# Mutating an antibody Fv against a Mesorhizobium DUF982 protein

The target is a DUF982 domain-containing protein from an unclassified Mesorhizobium.

Target sequence: MQNPKFAPPVTVRASTDGTQTVISDIYQCSSFLLRNWPGKRGPAHRAALQACHDASADKKPVSSVRRAFAVAAREAGILVGQ

Starting Fv, numbered sequentially along each chain: VH: QVQLQESGPGLVKPSETLSLTCTVSGGPINNVGHIWGWIRQPPGKGLEWIGSIYAFGITDYNPSLKSRVTISVDTSKNQFSLKMNSMTAADTAVYYCARSELDYDSDDADGNDPPFDYWGQGTLVTVSS VL: QSALTQPPSVSGAPGQRVAISCTGSSANTEARKVVHWYQQLPRTAPKLLIYGNSKRPSGVPDRFSGSQSGTSASLVITGLQPEDEADYFCQSWLDATVDMVFGTGTKVTVL

Structure prediction before any mutation:
């Protein structure tokens, strides 16, 4: 699989120390959703994982993954300036 | 109900490669919230995590084994597999496959570190000439 | 690799209380915070006993309880029964890494 980039990247603030993480592609997005998610997982988290799945099966473009991830980050209150 | 069953050879010669497969029944392996693991236990000893595979082929491996371990998923067969190169007598153990599930009921990050809630019965692999 | 240290064995008479500690280095237990416990009856696969430090899955009796404080976690069995004779393993993660580790294991003997 190619590793298409988010345009633009999505920045999140997931830790209490204010450290920012830049999510630039589907792999970083998937890894963050799966391994580094802060706090409660809501419906947008599940939708973002599904978007990653659909994109890995070539059923959806990378832009739809970026959009779903940004929605999930907003739902969790961790989205930075997007 | 989800069930896991290990399959593969019970005997492996030194220096050869172990191939084990875990067949998942009662649910699809490609659920994005599931994590699939391999754990081993030498006879009379404790549990050692070998590695886990997440959705989308993301893997984590025990650092002491990482150089010779590969875990993969075959969604068409509803299976995930362990390949371990360069087997030695020290690798004789019961090998278990197991499942973890992301926790959507938790209010914090504890859900990133879910337990293994389903285990296979285990399969003994002996490394001997 | 670091291990989570458990006493090799504990014992008690039926009806008594036993406690099993699970201790990492100060960084391991504090950094990752979550500890799970597994029971392994003789010649069987491990079974999830306690998760998320203190939560019991369906079907696990309430005489099993877990707690976590500082660098240590504890599994307590009250009202010890003969069928509780088994090996018990804690499980957590090393520091802030993704490296899963099992404890050294504790054999519980019912006298």

All structures and changes in binding described here are computed predictions, unconfirmed by measurement.

## Candidate 1: heavy Ala109 and Asp110

In CDR-H3, heavy alanine 109 changes to proline and aspartate 110 to glycine. The alanine grazes target Trp37 and Gly39, while the aspartate has no steady partner.

The candidate comes out ahead in the prediction and becomes the running best. Pro109 brushes target Gly39, Gly110 makes no lasting contact, and heavy Asn112 gains a backbone hydrogen bond to target Arg41. A rigid proline beside a flexible glycine may favor a useful turn, though their effects cannot be separated.

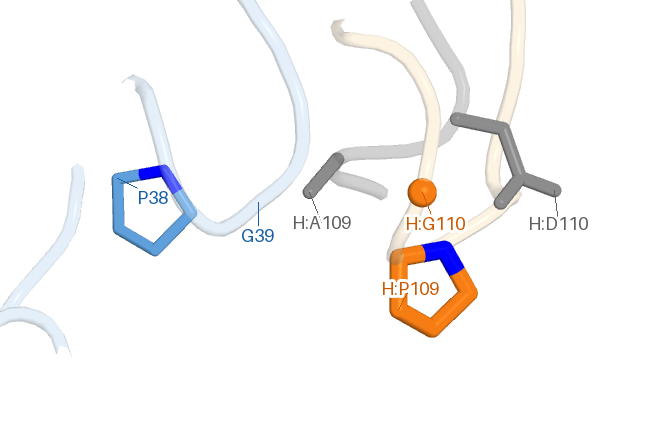
Heavy alanine 109 to proline and aspartate 110 to glycine, with old side chains gray, new ones orange, and target Pro38 and Gly39 blue. Throughout, dashed lines are the polar contacts of just the one model drawn; the text counts only contacts that most of the models share.

## Candidate 2: heavy Asp103 and Asp105

The mutations are heavy aspartate 103 to glutamate and aspartate 105 to leucine, both in CDR-H3. Asp103 makes a backbone hydrogen bond to target Arg41, and Asp105 has no consistent contact.

Computed binding goes up, and both mutations are carried forward. Glu103 loses the bond, and Leu105 only skims Arg41. Other contacts shift: heavy Val32 and Phe56 reach target Gln50 and Leu49 respectively, while heavy Tyr104 loses its hydrogen bond to target His45. The benefit may come from the interface settling differently.

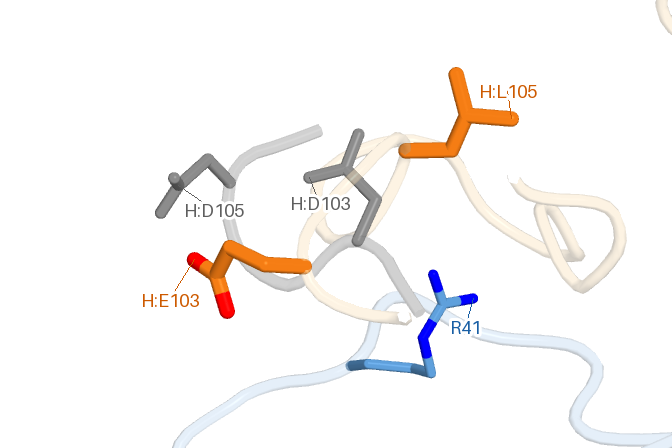
Heavy aspartate 103 to glutamate and aspartate 105 to leucine, with target Arg41.

## Candidate 3: heavy Leu102 and Leu105

Heavy leucine 102 changes to serine and leucine 105 to glutamine. In the running best, Leu102 forms a backbone hydrogen bond to target Arg41, which Leu105 touches lightly.

The prediction puts this candidate far behind, and it is discarded. The complex cannot be modelled reliably, so the new contacts are unknown. Replacing two hydrophobic side chains with polar ones may remove packing that shapes CDR-H3.

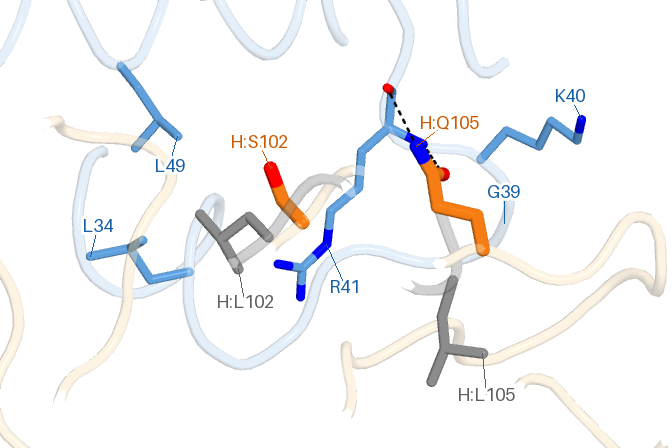
Heavy leucine 102 to serine and leucine 105 to glutamine, with target Leu34, Gly39, Lys40, Arg41 and Leu49.

## Candidate 4: heavy Leu102 and Gly111

This candidate takes heavy leucine 102 to isoleucine and glycine 111 to phenylalanine. Both original residues make backbone hydrogen bonds to target Arg41.

Computed binding goes down sharply, so the running best stands. Ile102 rests against Arg41, and Phe111 keeps its bond. However, heavy Tyr104 and Ser106 lose backbone bonds to Arg41, as does heavy Gly110 to target Pro38. Branching near the backbone, bulk in place of glycine, or both probably distort the loop.

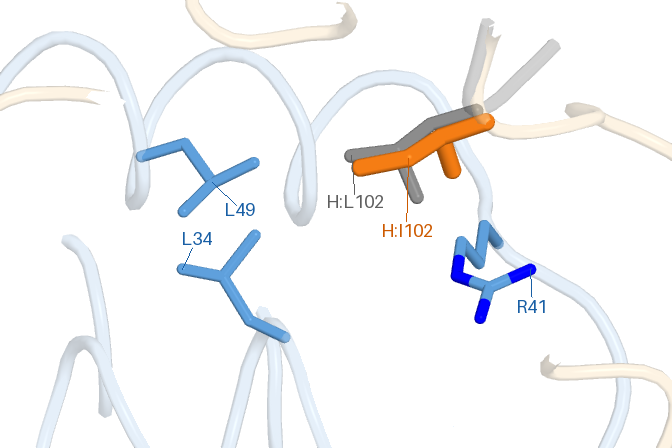
Heavy leucine 102 to isoleucine, with target Leu34, Arg41 and Leu49.

## Candidate 5: heavy Thr59 and Asp107

Heavy threonine 59 changes to arginine in CDR-H2, and aspartate 107 to glutamate in CDR-H3. Thr59 has a backbone hydrogen bond to target Arg35, and Asp107 grazes target Lys40.

The pair comes out far behind in the prediction and is dropped. Arg59 merely brushes Arg35, and Glu107 still only grazes Lys40. Heavy Leu102 and Tyr104 lose their backbone bonds to target Arg41, suggesting a disturbance that spreads beyond the mutated sites.

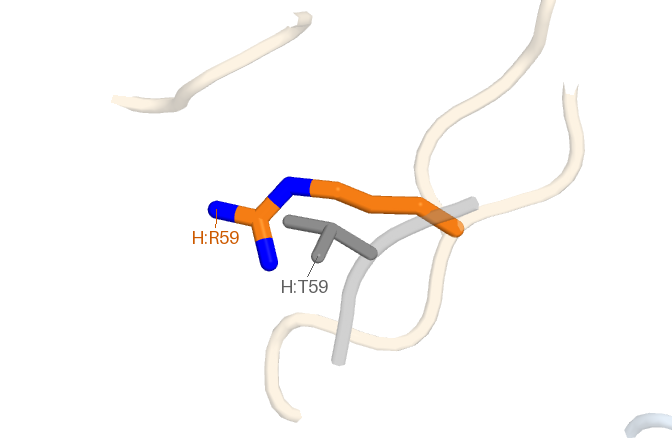
Heavy threonine 59 to arginine, with no target residue close enough to draw.

## Candidate 6: heavy Gly33 and Pro109

Here heavy glycine 33, in CDR-H1, changes to aspartate and proline 109 to glycine. Gly33 just reaches target Arg46, while Pro109 now lies against target Gly39 and Lys40.

Computed binding goes down steeply, and neither mutation is kept. No dependable structure shows whether the aspartate pairs with Arg46. Losing the proline leaves three consecutive glycines, which may make CDR-H3 too mobile, but either mutation could be responsible.

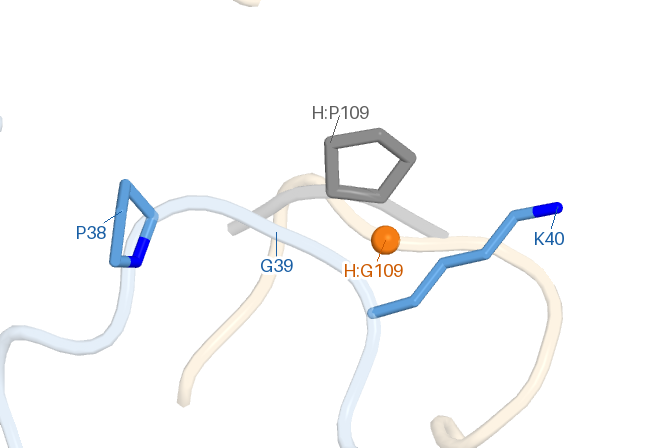
Heavy proline 109 to glycine, with target Pro38, Gly39 and Lys40.

## Candidate 7: heavy Gly33, Leu102 and Leu105

Heavy glycine 33 to aspartate is combined with leucine 102 to valine and leucine 105 to isoleucine. Gly33 skims target Arg46, Leu102 has its backbone bond to target Arg41, and Leu105 brushes that same residue.

This combination falls far behind in the prediction and is set aside. Its placement on the target is too uncertain for contacts to explain why. Valine and isoleucine preserve hydrophobicity but branch near the backbone, which may strain the loop. Asp33 is also a suspect.

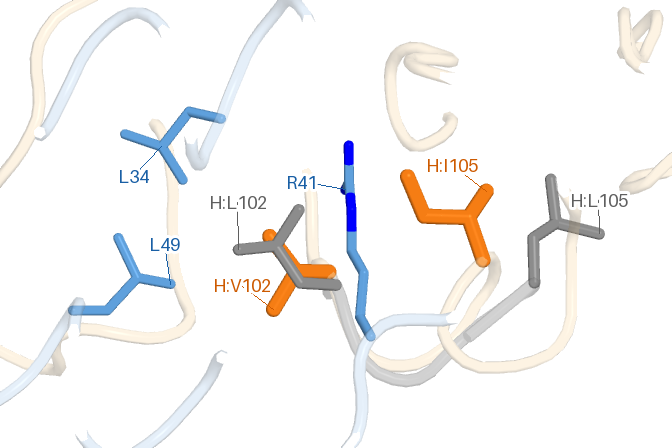
Heavy leucine 102 to valine and leucine 105 to isoleucine, with target Leu34, Arg41 and Leu49.

## Candidate 8: heavy Gly110 and Asn112

Heavy glycine 110 changes to glutamate and asparagine 112 to glycine. Gly110 forms backbone-to-backbone hydrogen bonds with target Pro38 and Gly39. Asn112 nestles against target Arg35 and Trp37 and hydrogen-bonds to their backbone.

Computed binding goes down, leaving the running best unchanged. Glu110 only grazes Pro38 and Gly39, and Gly112 trades the asparagine's contacts for a backbone bond to target Arg41. Glycine at 110 probably lets the backbones approach closely, while the amide at 112 supplies bonds that glycine cannot.

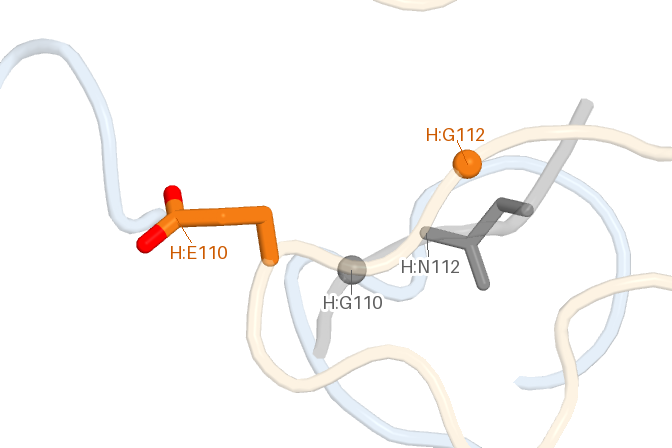
Heavy asparagine 112 to glycine and glycine 110 to glutamate, with no target residue near enough to show.

## Candidate 9: heavy Gly33

The single mutation is heavy glycine 33 to methionine. The glycine makes only marginal contact with target Arg46.

Methionine comes out ahead in the prediction and joins the running best. It packs against Arg46, on a target helix. Its flexible, nonpolar side chain likely fills empty space along the hydrocarbon stem of the arginine, a reminder that charged residues also offer packing surfaces.

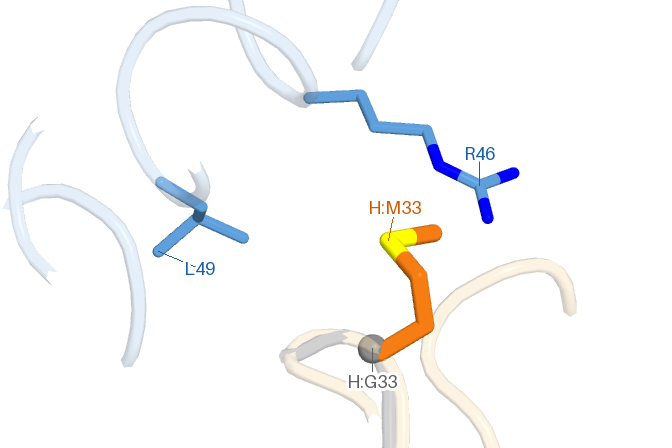
Heavy glycine 33 to methionine, with target Arg46 and Leu49.

## Candidate 10: heavy Tyr104 and Gly110

Heavy tyrosine 104 changes to serine and glycine 110 to threonine. Both make backbone hydrogen bonds, Tyr104 to target Arg41 and Gly110 to target Pro38 and Gly39.

Computed binding goes down by a wide margin, and the pair is rejected. Ser104 scarcely reaches Arg41, Thr110 has no stable contact, and heavy Met33 loses its packing on target Arg46. This fits a preference for glycine at 110, although removing the aromatic ring may also matter.

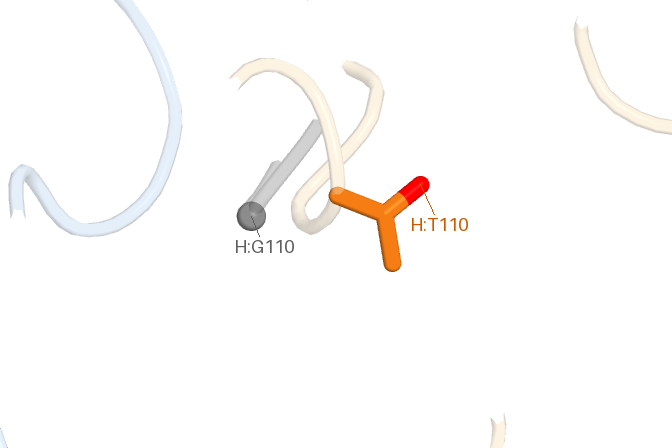
Heavy glycine 110 to threonine, with no target residue within drawing range.

## Candidate 11: heavy Tyr54, Asp60 and Gly111

The mutations are heavy tyrosine 54 to asparagine, aspartate 60 to glutamate and glycine 111 to arginine. In CDR-H2, Tyr54 leans on target Leu34 and Asp60 forms a salt bridge with target Arg35. Gly111 has a backbone bond to target Arg41.

The candidate comes out behind in the prediction and is not retained. Glu60 preserves the salt bridge, but Asn54 hardly reaches Leu34, and Arg111 gives up the backbone bond and brings positive charge near Arg35. Lost packing and an altered loop are plausible causes, possibly alongside repulsion.

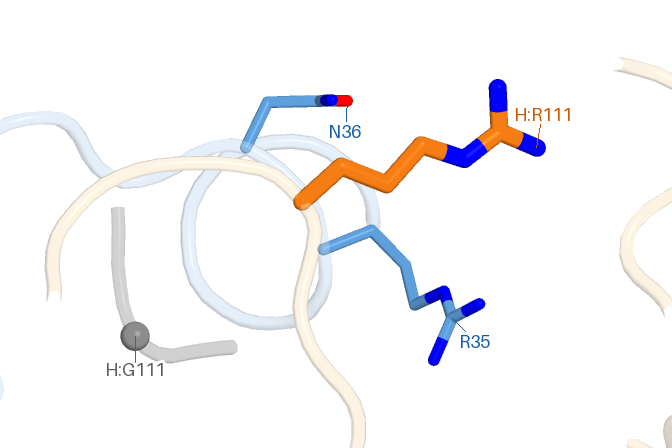
Heavy glycine 111 to arginine, with target Arg35 and Asn36.

## Candidate 12: heavy Tyr54

Heavy tyrosine 54 changes to phenylalanine, removing the hydroxyl from a ring that contacts target Leu34.

Computed binding is about level, and the running best keeps tyrosine. Phe54 still sits against Leu34, although heavy Asn112 loses its hydrogen bond to the backbone of target Arg35. The ring appears to matter more than the hydroxyl.

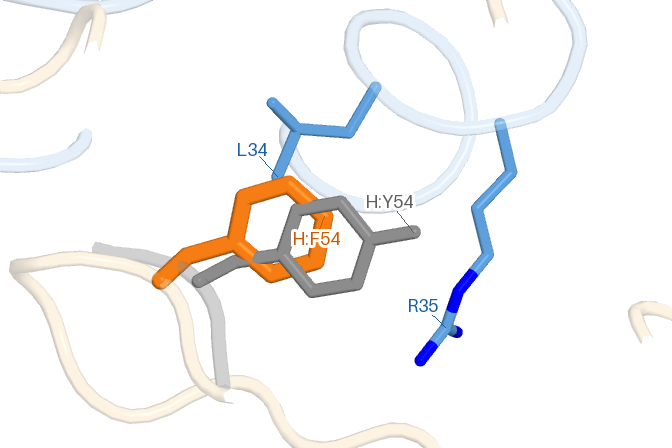
Heavy tyrosine 54 to phenylalanine, with target Leu34 and Arg35.

## Candidate 13: heavy Val32 and His34, light Val98

Heavy valine 32 changes to phenylalanine and histidine 34 to leucine in CDR-H1, and light valine 98 to arginine in CDR-L3. Val32 lies against target Leu49 and His53, while the others have no steady contact.

Computed binding goes up, and all three enter the running best. Phe32 covers target Gln50 as well as Leu49 and His53, while heavy Leu34 makes no lasting contact. Light Arg98 packs against target Arg35 and hydrogen-bonds to its backbone despite their like charges. Broader helix coverage and the light-chain contact may both help, but neither is tested alone.

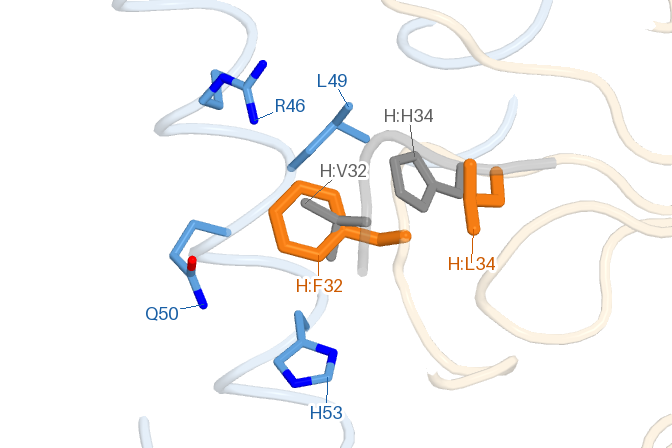
Heavy valine 32 to phenylalanine and histidine 34 to leucine, with target Arg46, Leu49, Gln50 and His53.

## Candidate 14: heavy Thr59

Heavy threonine 59 changes to serine. In the running best, the threonine no longer touches the target consistently.

The prediction is essentially a tie, so threonine stays. Ser59 just brushes target Arg35, and the missing methyl group seems to contribute little.

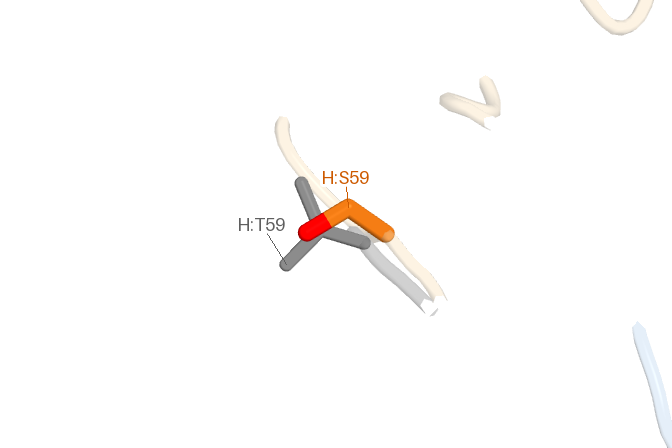
Heavy threonine 59 to serine, with no target residue close enough to appear.

## Candidate 15: heavy Tyr54 and Asp108

Heavy tyrosine 54 changes to tryptophan and aspartate 108 to serine. Tyr54 rests on target Leu34 and Arg35, and Asp108 skims target Gly39 and Lys40.

The candidate lands far behind in the prediction and is discarded. Trp54 keeps Leu34, but both it and heavy Ile58 lose their packing on Arg35. Ser108 retains the aspartate's faint contacts. The larger ring may fit poorly, or losing a negative charge near Lys40 may be costly.

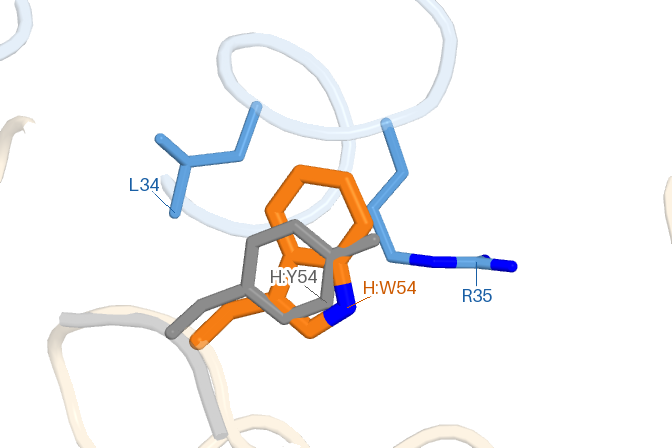
Heavy tyrosine 54 to tryptophan, with target Leu34 and Arg35.

## The final design and what the target wants

Candidate 13 is the overall best, far ahead of the start in predicted binding. It carries the new residues heavy Phe32, Met33, Leu34, Glu103, Leu105, Pro109 and Gly110, and light Arg98.

Final sequence: VH: QVQLQESGPGLVKPSETLSLTCTVSGGPINNFMLIWGWIRQPPGKGLEWIGSIYAFGITDYNPSLKSRVTISVDTSKNQFSLKMNSMTAADTAVYYCARSELEYLSDDPGGNDPPFDYWGQGTLVTVSS VL: QSALTQPPSVSGAPGQRVAISCTGSSANTEARKVVHWYQQLPRTAPKLLIYGNSKRPSGVPDRFSGSQSGTSASLVITGLQPEDEADYFCQSWLDATRDMVFGTGTKVTVL

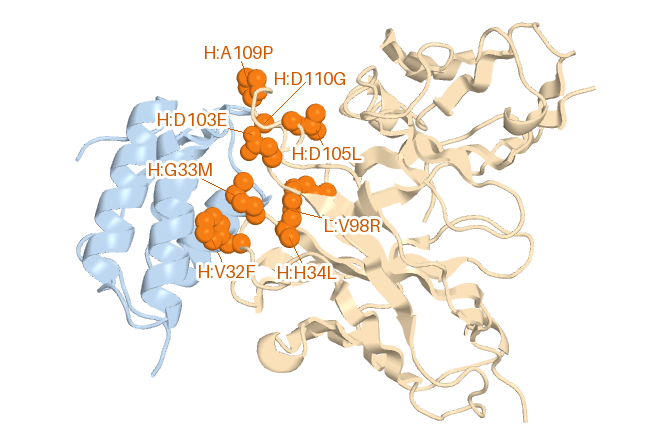
The final complex, with the target pale blue, the binder pale orange and side chains that differ from the start as orange spheres.

Against the target's helices, the predictions favor nonpolar packing: heavy Phe32 on target Leu49, Gln50 and His53, and heavy Met33 on target Arg46, the only gain traced to a single mutation. Heavy Phe56 and Ile58 extend this surface, though neither is varied. At heavy 54, tyrosine or phenylalanine suits target Leu34.

Acidic side chains pair with the helical arginines in the final model, heavy Asp60 with target Arg35 and heavy Glu103 with target Arg46. Light Arg98 and the amide-bearing heavy Asn112 also contact Arg35.

Along the target loop from Pro38 to Arg41, the predictions favor a CDR-H3 shaped for backbone hydrogen bonds, with heavy Leu102, Tyr104 and Ser106 at Arg41 and a proline-glycine-glycine segment at heavy 109 to 111. They disfavor candidates that replace heavy Leu102 or alter that segment, put aspartate at heavy 33, or put asparagine or tryptophan at heavy 54. These cautions all rest on combined mutations, so the cost of each remains an inference.